The target was the NinB protein, of which the chain used here may be a single domain. The site was a mostly helical surface combining nonpolar and aromatic side chains with charged ones, and the binder was a nanobody of 124 residues. All structures and binding changes were predicted by computer, and none was measured in a laboratory.

Target sequence: MEATIIKKDGKATMDKDFNFMLSLLRNGEYTLTIKRKTKPRTLDQNALMWMWFRCVGGALREFTGEAYWSTKEGVETIHDLYCKKFLTKMVITPKGERTELARGTKGLSTMEMSHFLDAVKTDIMTEYGIQLPLPTDQYYSAFAAEYETKY

Starting nanobody: QVQLQESGGGLVQAGGSLRLSCTVSGRTFVRFSMGWFRQAAGKGREFVAAMRSSDGSTYHTDSVKGRFTISKDSAKNTMYLQMNSLKPEDTAVYYCAHIFLLSPNVDDQVAVNWGQGTQVTVSS

Folding the sequences together gives this model.
């Protein structure tokens, strides 16, 4: 649960009633964390992509026992495999022959990257059952930080 | 981590049949497709057949299609490869494996976890 505190001229107010928030808790011990609020940033599609591939790398490492999958090289391999799967481009040679080239993600427009991320998310979740941190999740920043630290 | 153990290999005459088994041990919440690869003496490992974990669809390399059948028994955590109409060129060490990013293109399969292998020898 979260609330916004505004402190101005030595006075603090909250956007929610603190005693009501406490009434919702089960008996137990809790950590209260107060952080300076920063403005939300726009979605960084590249950072999200690499976080998801690290999640896959962690799952592969846990499954296989091979640390390679959680290394930078292993995560880059996962990236390249998904580019091969979802970013194949048809190219016509000077002789008019059709051939396929795998694209990287570096030159994608925002719309192209959004489509790629959707395809990747669907594949990871439906084929492997791996849960991914989504930008719309209530605790997204905590999930993202956990994955960064763990993997 | 998850471990794989093959069994059922052996010597058989051409035209004969064998059934290989791959037993899965260990637990995980993550699902990967499973399949069979083989390695003939002096050659690299090649894809034989696979079953997609999400829907059970099967894929076979062209040289075994119609002769080999992949199946599984979930109660026993075992995958099978039924090999019929065996030919001398089917002689190899057969491996079961987990597959990441299962592909219809047999040259693009990415195996991430392997068994120890079982020898299949087909005499002429």

Residues are numbered sequentially along each chain, without an antibody numbering scheme. At the start, the nanobody's CDR1 loop lay against the target's F63 and Y128, CDR2 met the target's E127, and CDR3 reached from the target's T64 and W69 to its L81, Y82 and K85. Each step applied mutations to the running best nanobody and was judged against it.

The first step, I99V/L101H/V112L, was computed to be favorable. All three positions lay in CDR3. L112 kept valine's packing on the target's L60, T64 and W69 and added a backbone hydrogen bond with W69, so the longer side chain may have seated the loop better. H101 traded leucine's contacts for a backbone hydrogen bond with the target's K85, while position 99 had no stable contact before or after. The binder's L102 and N113 joined the interface as CDR1 lost some contacts. No mutation could be credited alone, and all three were carried forward.

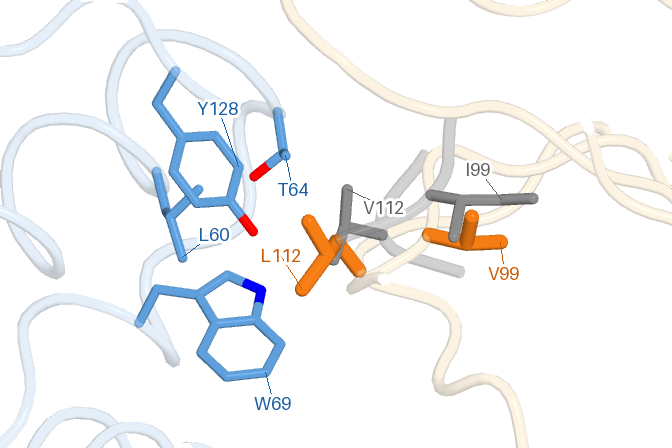
V112L and I99V near the target's L60, T64, W69 and Y128, with old side chains in gray, new ones in orange and target residues in blue. Only one of the repeated predictions is pictured each time, with dashes for its possible hydrogen bonds; the text counts only contacts that most of the models share.

With R27V/R52K/A111V, computed binding went down sharply, and the model could no longer place the nanobody reliably. R27 in CDR1 had formed a salt bridge with the target's E62, and R52 in CDR2 another with its E127. Valine cannot pair with a charge, and lysine offers fewer hydrogen bonds than arginine, so both links may have suffered. A111 in CDR3 had only grazed the target's W69.

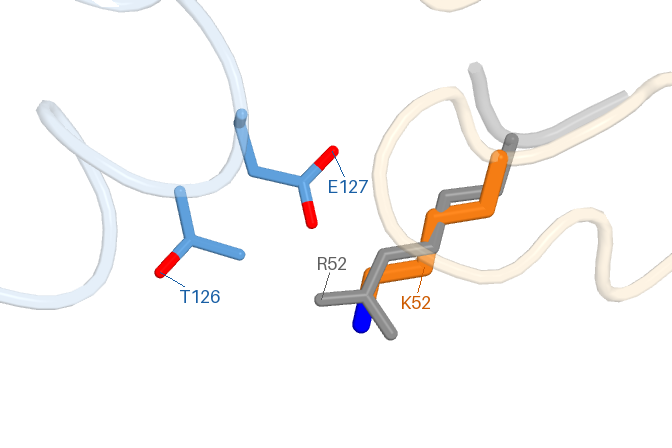
R52K beside the target's T126 and E127.

F32D/S33V, in CDR1, scored below the running best. F32 had rested on the target's L60, F63 and Y128, whereas aspartate left this nonpolar patch and only brushed the target's E127, a like charge. Position 33 stayed marginal, and the binder's S54 lost its hydrogen bond to E127. The missing nonpolar packing was the likeliest cause.

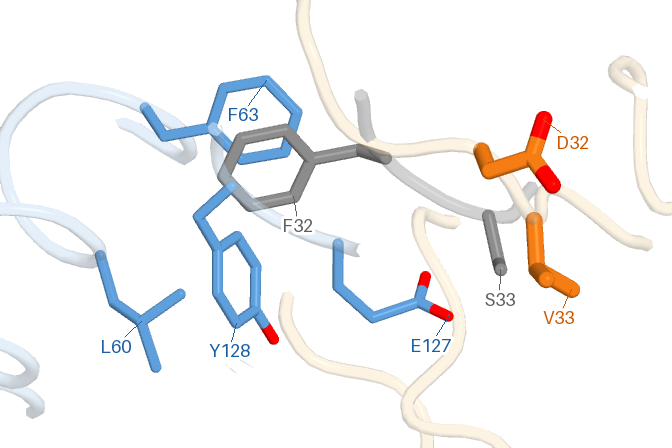
F32D and S33V with the target's L60, F63, E127 and Y128.

T28M/S33P was expected to enhance affinity. Both CDR1 positions went from glancing contact to packing, M28 on the target's F63 and P33 on its Y128. A flexible methionine and a proline ring both suit aromatic surfaces, and proline may also have stiffened the loop. The binder's F100 and H101 gained contacts with Y128 as well. The pair entered the running best.

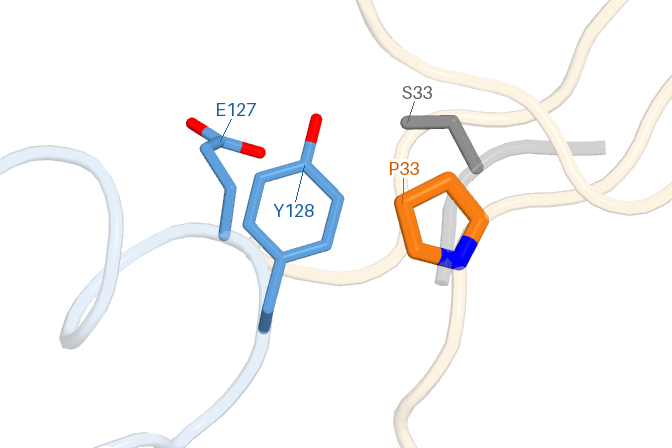
S33P next to the target's E127 and Y128.

F100D/S103Y/L112I made the nanobody much less likely to bind, by the model, and left it without a dependable placement. In CDR3, F100 had packed on the target's L81, Y82, K85 and Y128, a largely nonpolar setting that would be costly for aspartate. Isoleucine moved the branch point of the side chain beside the target's L60, T64 and W69, and tyrosine added bulk where S103 had hardly met the target's K85.

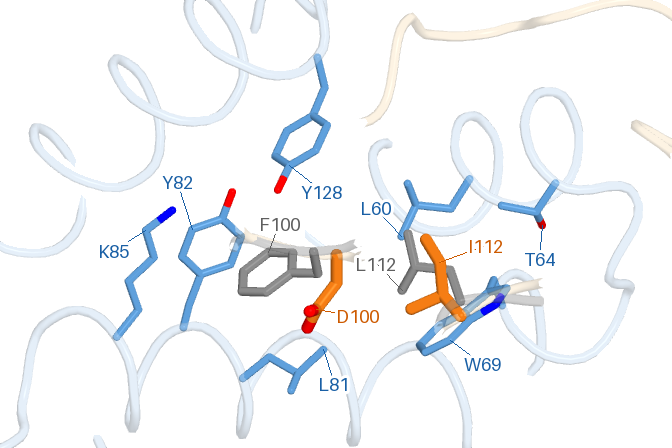
F100D and L112I, laid onto the earlier pose, with the target's L60, T64, W69, L81, Y82, K85 and Y128.

F32Y/V99M was computed to be strongly unfavorable, with no trustworthy binding mode. Tyrosine added a hydroxyl to the ring that had lain on the target's L60, F63 and Y128, and burying that group without a partner is costly. Methionine lengthened a residue that had only skimmed the target's Y128. Either might have crowded this region.

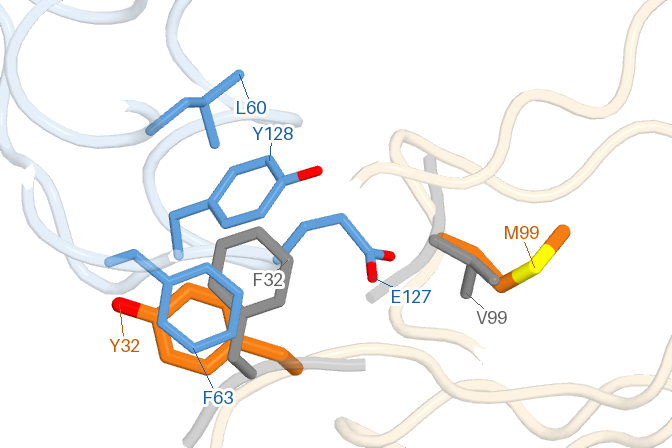
F32Y and V99M near the target's L60, F63, E127 and Y128.

Computed binding fell steeply for S54A/L112F, whose position on the target became uncertain. Alanine removed the CDR2 hydroxyl that had hydrogen-bonded to the target's E127. Phenylalanine, though nonpolar like leucine, may have been too broad and rigid for the space among the target's L60, T64 and W69.

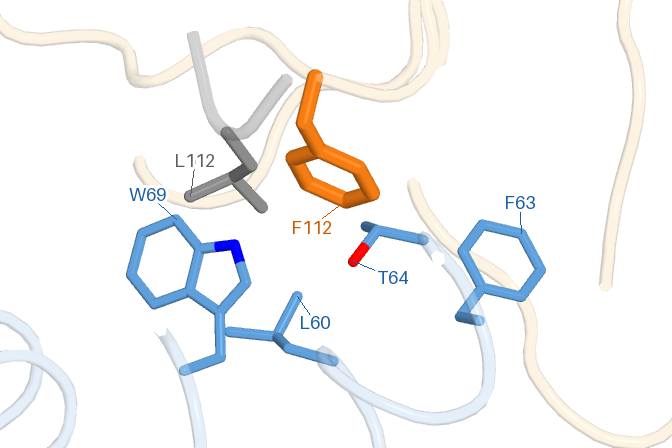
L112F with the target's L60, F63, T64 and W69.

F29S/F32I scored above the running best. Position 29 in CDR1 made no lasting target contact with either side chain. I32 still packed on the target's F63 and Y128 but no longer reached its L60. The binder's P33 gained packing on the target's E127, and V99 formed a backbone hydrogen bond with Y128, while F100 and H101 lost their contacts with that tyrosine. A smaller residue at 32 may have let the loops settle differently, although the contacts did not clearly explain the gain. Both mutations were kept.

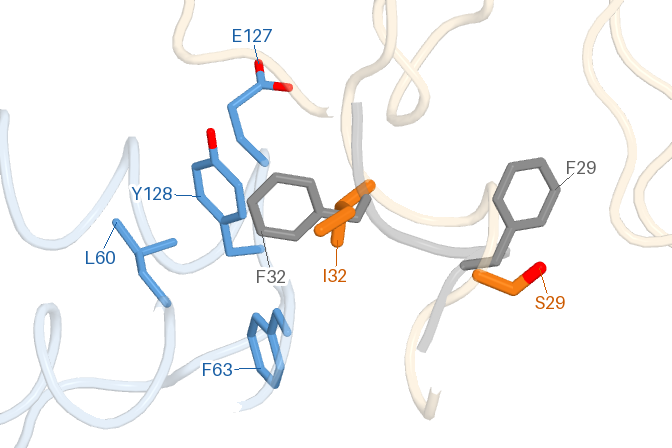
F32I and F29S with the target's L60, F63, E127 and Y128.

M28T/V99I/L112V, which restored three starting residues, was expected to reduce affinity greatly. The nanobody shifted on the target. T28 still packed on the target's F63, but I99 lost the backbone hydrogen bond with its Y128. V112 kept the target's T64 and W69 while losing both packing on Y128 and the backbone hydrogen bond with W69. That bond had arrived with leucine and now left with it, suggesting that side-chain length helped to position the backbone.

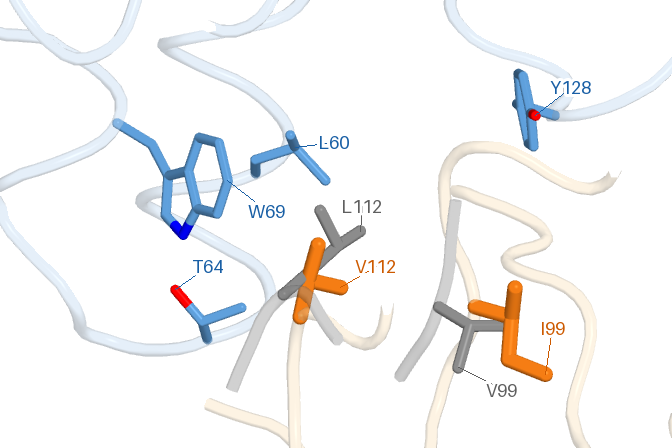
L112V and V99I with the target's L60, T64, W69 and Y128.

For P33T/H101F, computed binding went down. Threonine replaced proline's packing on the target's E127 and Y128 with a hydrogen bond to E127. F101 kept the backbone hydrogen bond with the target's K85, but its ring found no packing partner. The binder's V99 lost its bond with Y128, and CDR2 lost some packing. The new polar contact apparently did not make up for these losses.

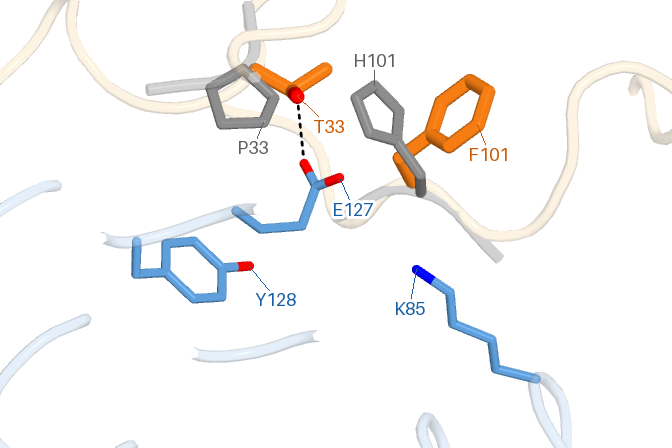
P33T and H101F with the target's K85, E127 and Y128.

L102V/A111G scored far below the running best. L102 had packed on the target's L81 and K84, and the shorter valine made no stable contact. Glycine lost the light touch of A111 on the target's W69 and may have made CDR3 more flexible, raising the cost of ordering it on binding.

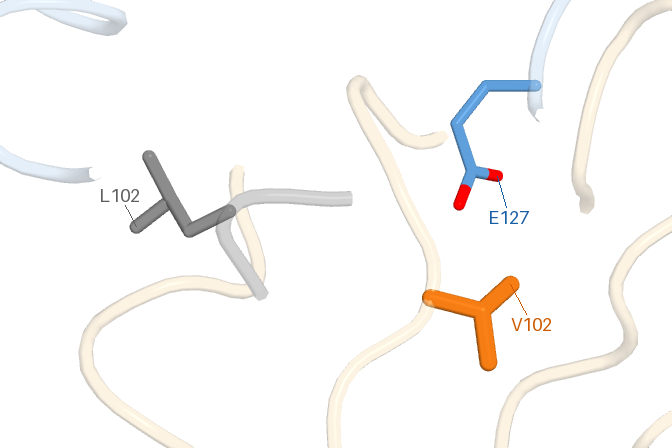
L102V and the target's E127, with the old binder laid onto the new pose.

The model rated I32V/F100I/L102R much less likely to bind and found no convincing arrangement for it. Valine trimmed the residue lying on the target's F63 and Y128, and isoleucine removed the ring that had lain against its L81, Y82 and K85. Arginine brought a positive charge to a position beside the target's K84, where repulsion was plausible.

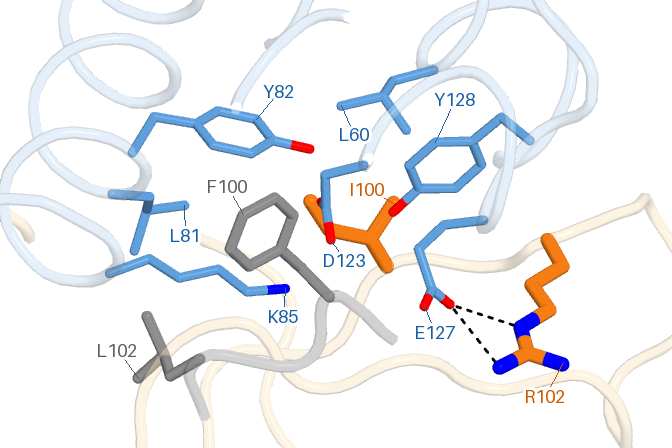
F100I and L102R with the target's L60, L81, Y82, K85, D123, E127 and Y128.

S54D/L112N was computed to be highly unfavorable, and no reliable complex emerged. S54 had packed on the target's T126, so aspartate would have placed a negative charge near the neighboring E127. Asparagine resembles leucine in shape, but its polar amide probably suited the target's T64, W69 and Y128 poorly.

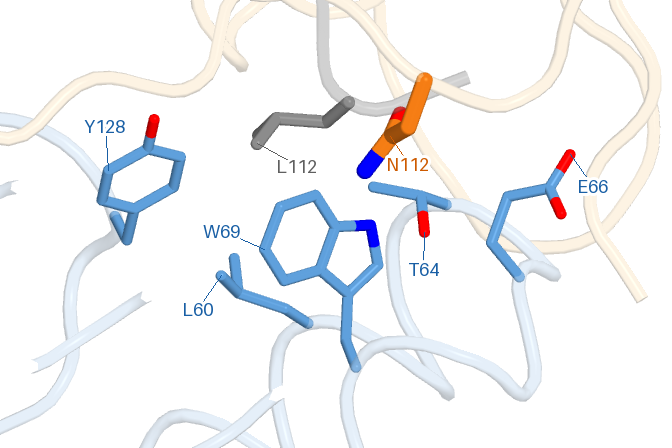
L112N, laid onto the earlier pose, with the target's L60, T64, E66, W69 and Y128.

R31T/I32F/H101L was expected to reduce affinity. Position 31 in CDR1 had no stable contact either way. F32 regained the target's L60, and L101 made backbone hydrogen bonds with its K85 and Y128, but the binder's V99 lost its own bond with Y128. Added contacts thus did not ensure a better prediction. The V99 bond had appeared with I32 and disappeared with F32, hinting that the smaller side chain made room for it.

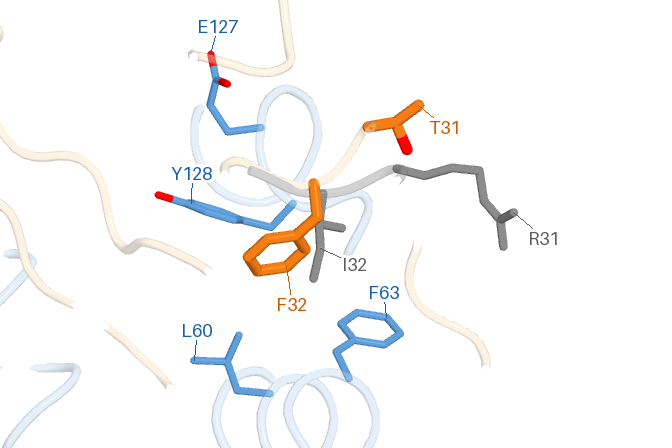
I32F and R31T with the target's L60, F63, E127 and Y128.

F100Y/L102F sent computed binding far down and left the docking unresolved. Both mutations enlarged CDR3 residues that had packed on the target's L81, with F100 also against its Y82 and K85, and L102 against its K84. An extra hydroxyl and an extra ring may have been more than this helical surface could accommodate.

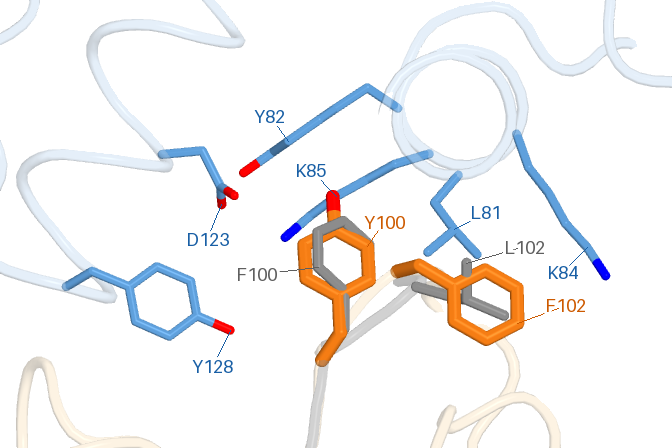
F100Y and L102F with the target's L81, Y82, K84, K85, D123 and Y128.

H101K/N113Y scored well below the running best, again without a credible placement. Lysine introduced a positive charge at a position that had hydrogen-bonded with the target's K85. N113, in CDR3, had packed on the target's T64 and E66 and hydrogen-bonded to the T64 backbone, a close polar fit that tyrosine probably could not reproduce.

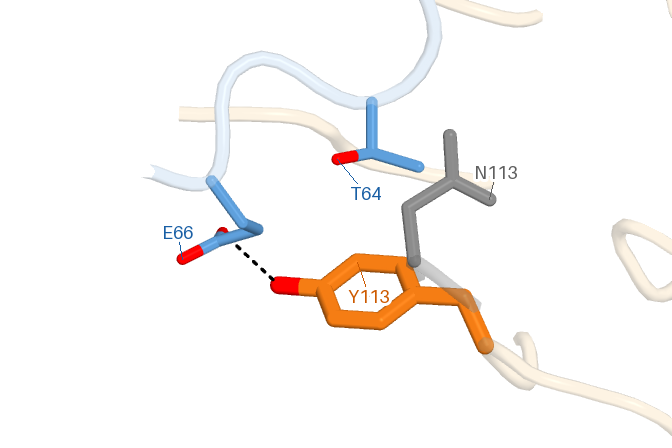
N113Y beside the target's T64 and E66.

A large loss of affinity was predicted for R27L/L112M/N113H, which the model could not dock with confidence. Leucine removed the charge that had paired with the target's E62. Methionine replaced the branched side chain against the target's T64, W69 and Y128, and histidine replaced the amide bonded to the T64 backbone. The effects of the three could not be separated.

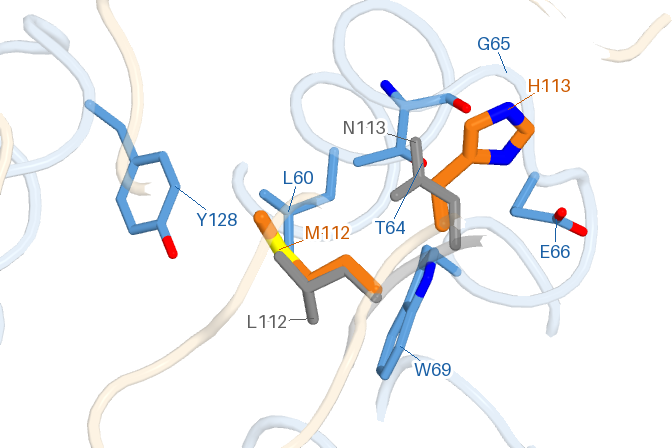
L112M and N113H, laid onto the earlier pose, with the target's L60, T64, G65, E66, W69 and Y128.

F100W/S103E was computed to be very unfavorable. Tryptophan kept the target's L81 and Y82 and reached its L60 and Y128, but lost K85. E103, like serine, scarcely met that lysine. Although the binder's D108 gained a salt bridge with the target's K84, its V2, P33 and S54 all lost packing contacts, so the larger ring may have disturbed the fit elsewhere.

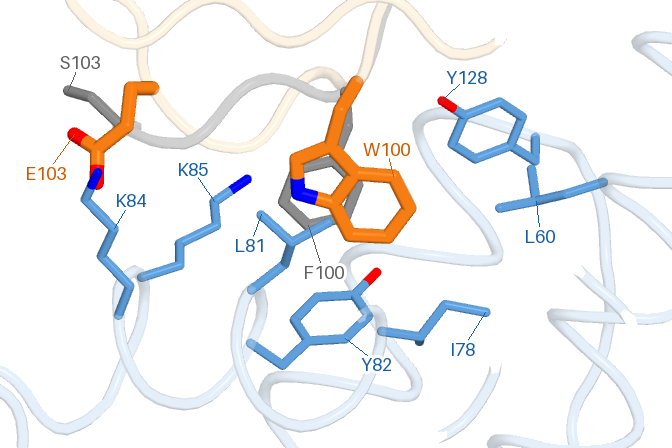
F100W and S103E with the target's L60, I78, L81, Y82, K84, K85 and Y128.

The best design overall carried T28M/F29S/F32I/S33P/I99V/L101H/V112L. It scored far above the starting nanobody, and its interface was predicted with confidence.

Final nanobody: QVQLQESGGGLVQAGGSLRLSCTVSGRMSVRIPMGWFRQAAGKGREFVAAMRSSDGSTYHTDSVKGRFTISKDSAKNTMYLQMNSLKPEDTAVYYCAHVFHLSPNVDDQVALNWGQGTQVTVSS

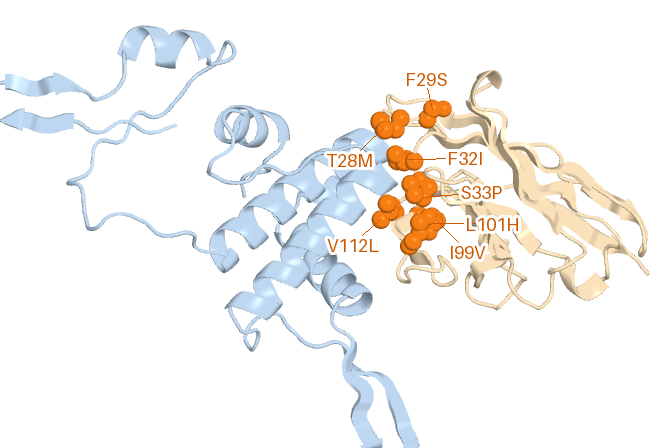
The whole final complex, with the target in pale blue, the binder in pale orange and side chains that differ from the start as orange spheres.

Against this target, the predictions favored nonpolar side chains of well-matched size. The binder's F100 and L102 covered the target's L81, Y82, K84 and K85, and its L112 fitted against the target's T64, W69 and Y128. Every variant that replaced one of these three scored far lower. In CDR1, M28, I32 and P33 suited the target's aromatic F63 and Y128.

Polar contacts completed the favored interface. The binder's R27 and R52 formed salt bridges with the target's E62 and E127, a small S54 sat against its T126, and the amide of N113 bonded to its T64 backbone. Backbone hydrogen bonds joined the binder's V99, H101 and L112 to the target's Y128, K85 and W69, respectively.

The predictions argued against charged or polar groups at binder positions 32, 100 and 112, against enlarging or shrinking F100, L102 or L112, and against placing like charges near the target's K84, K85 or E127. Because every step combined mutations, these preferences were inferred from groups of changes, and none was established for a single position.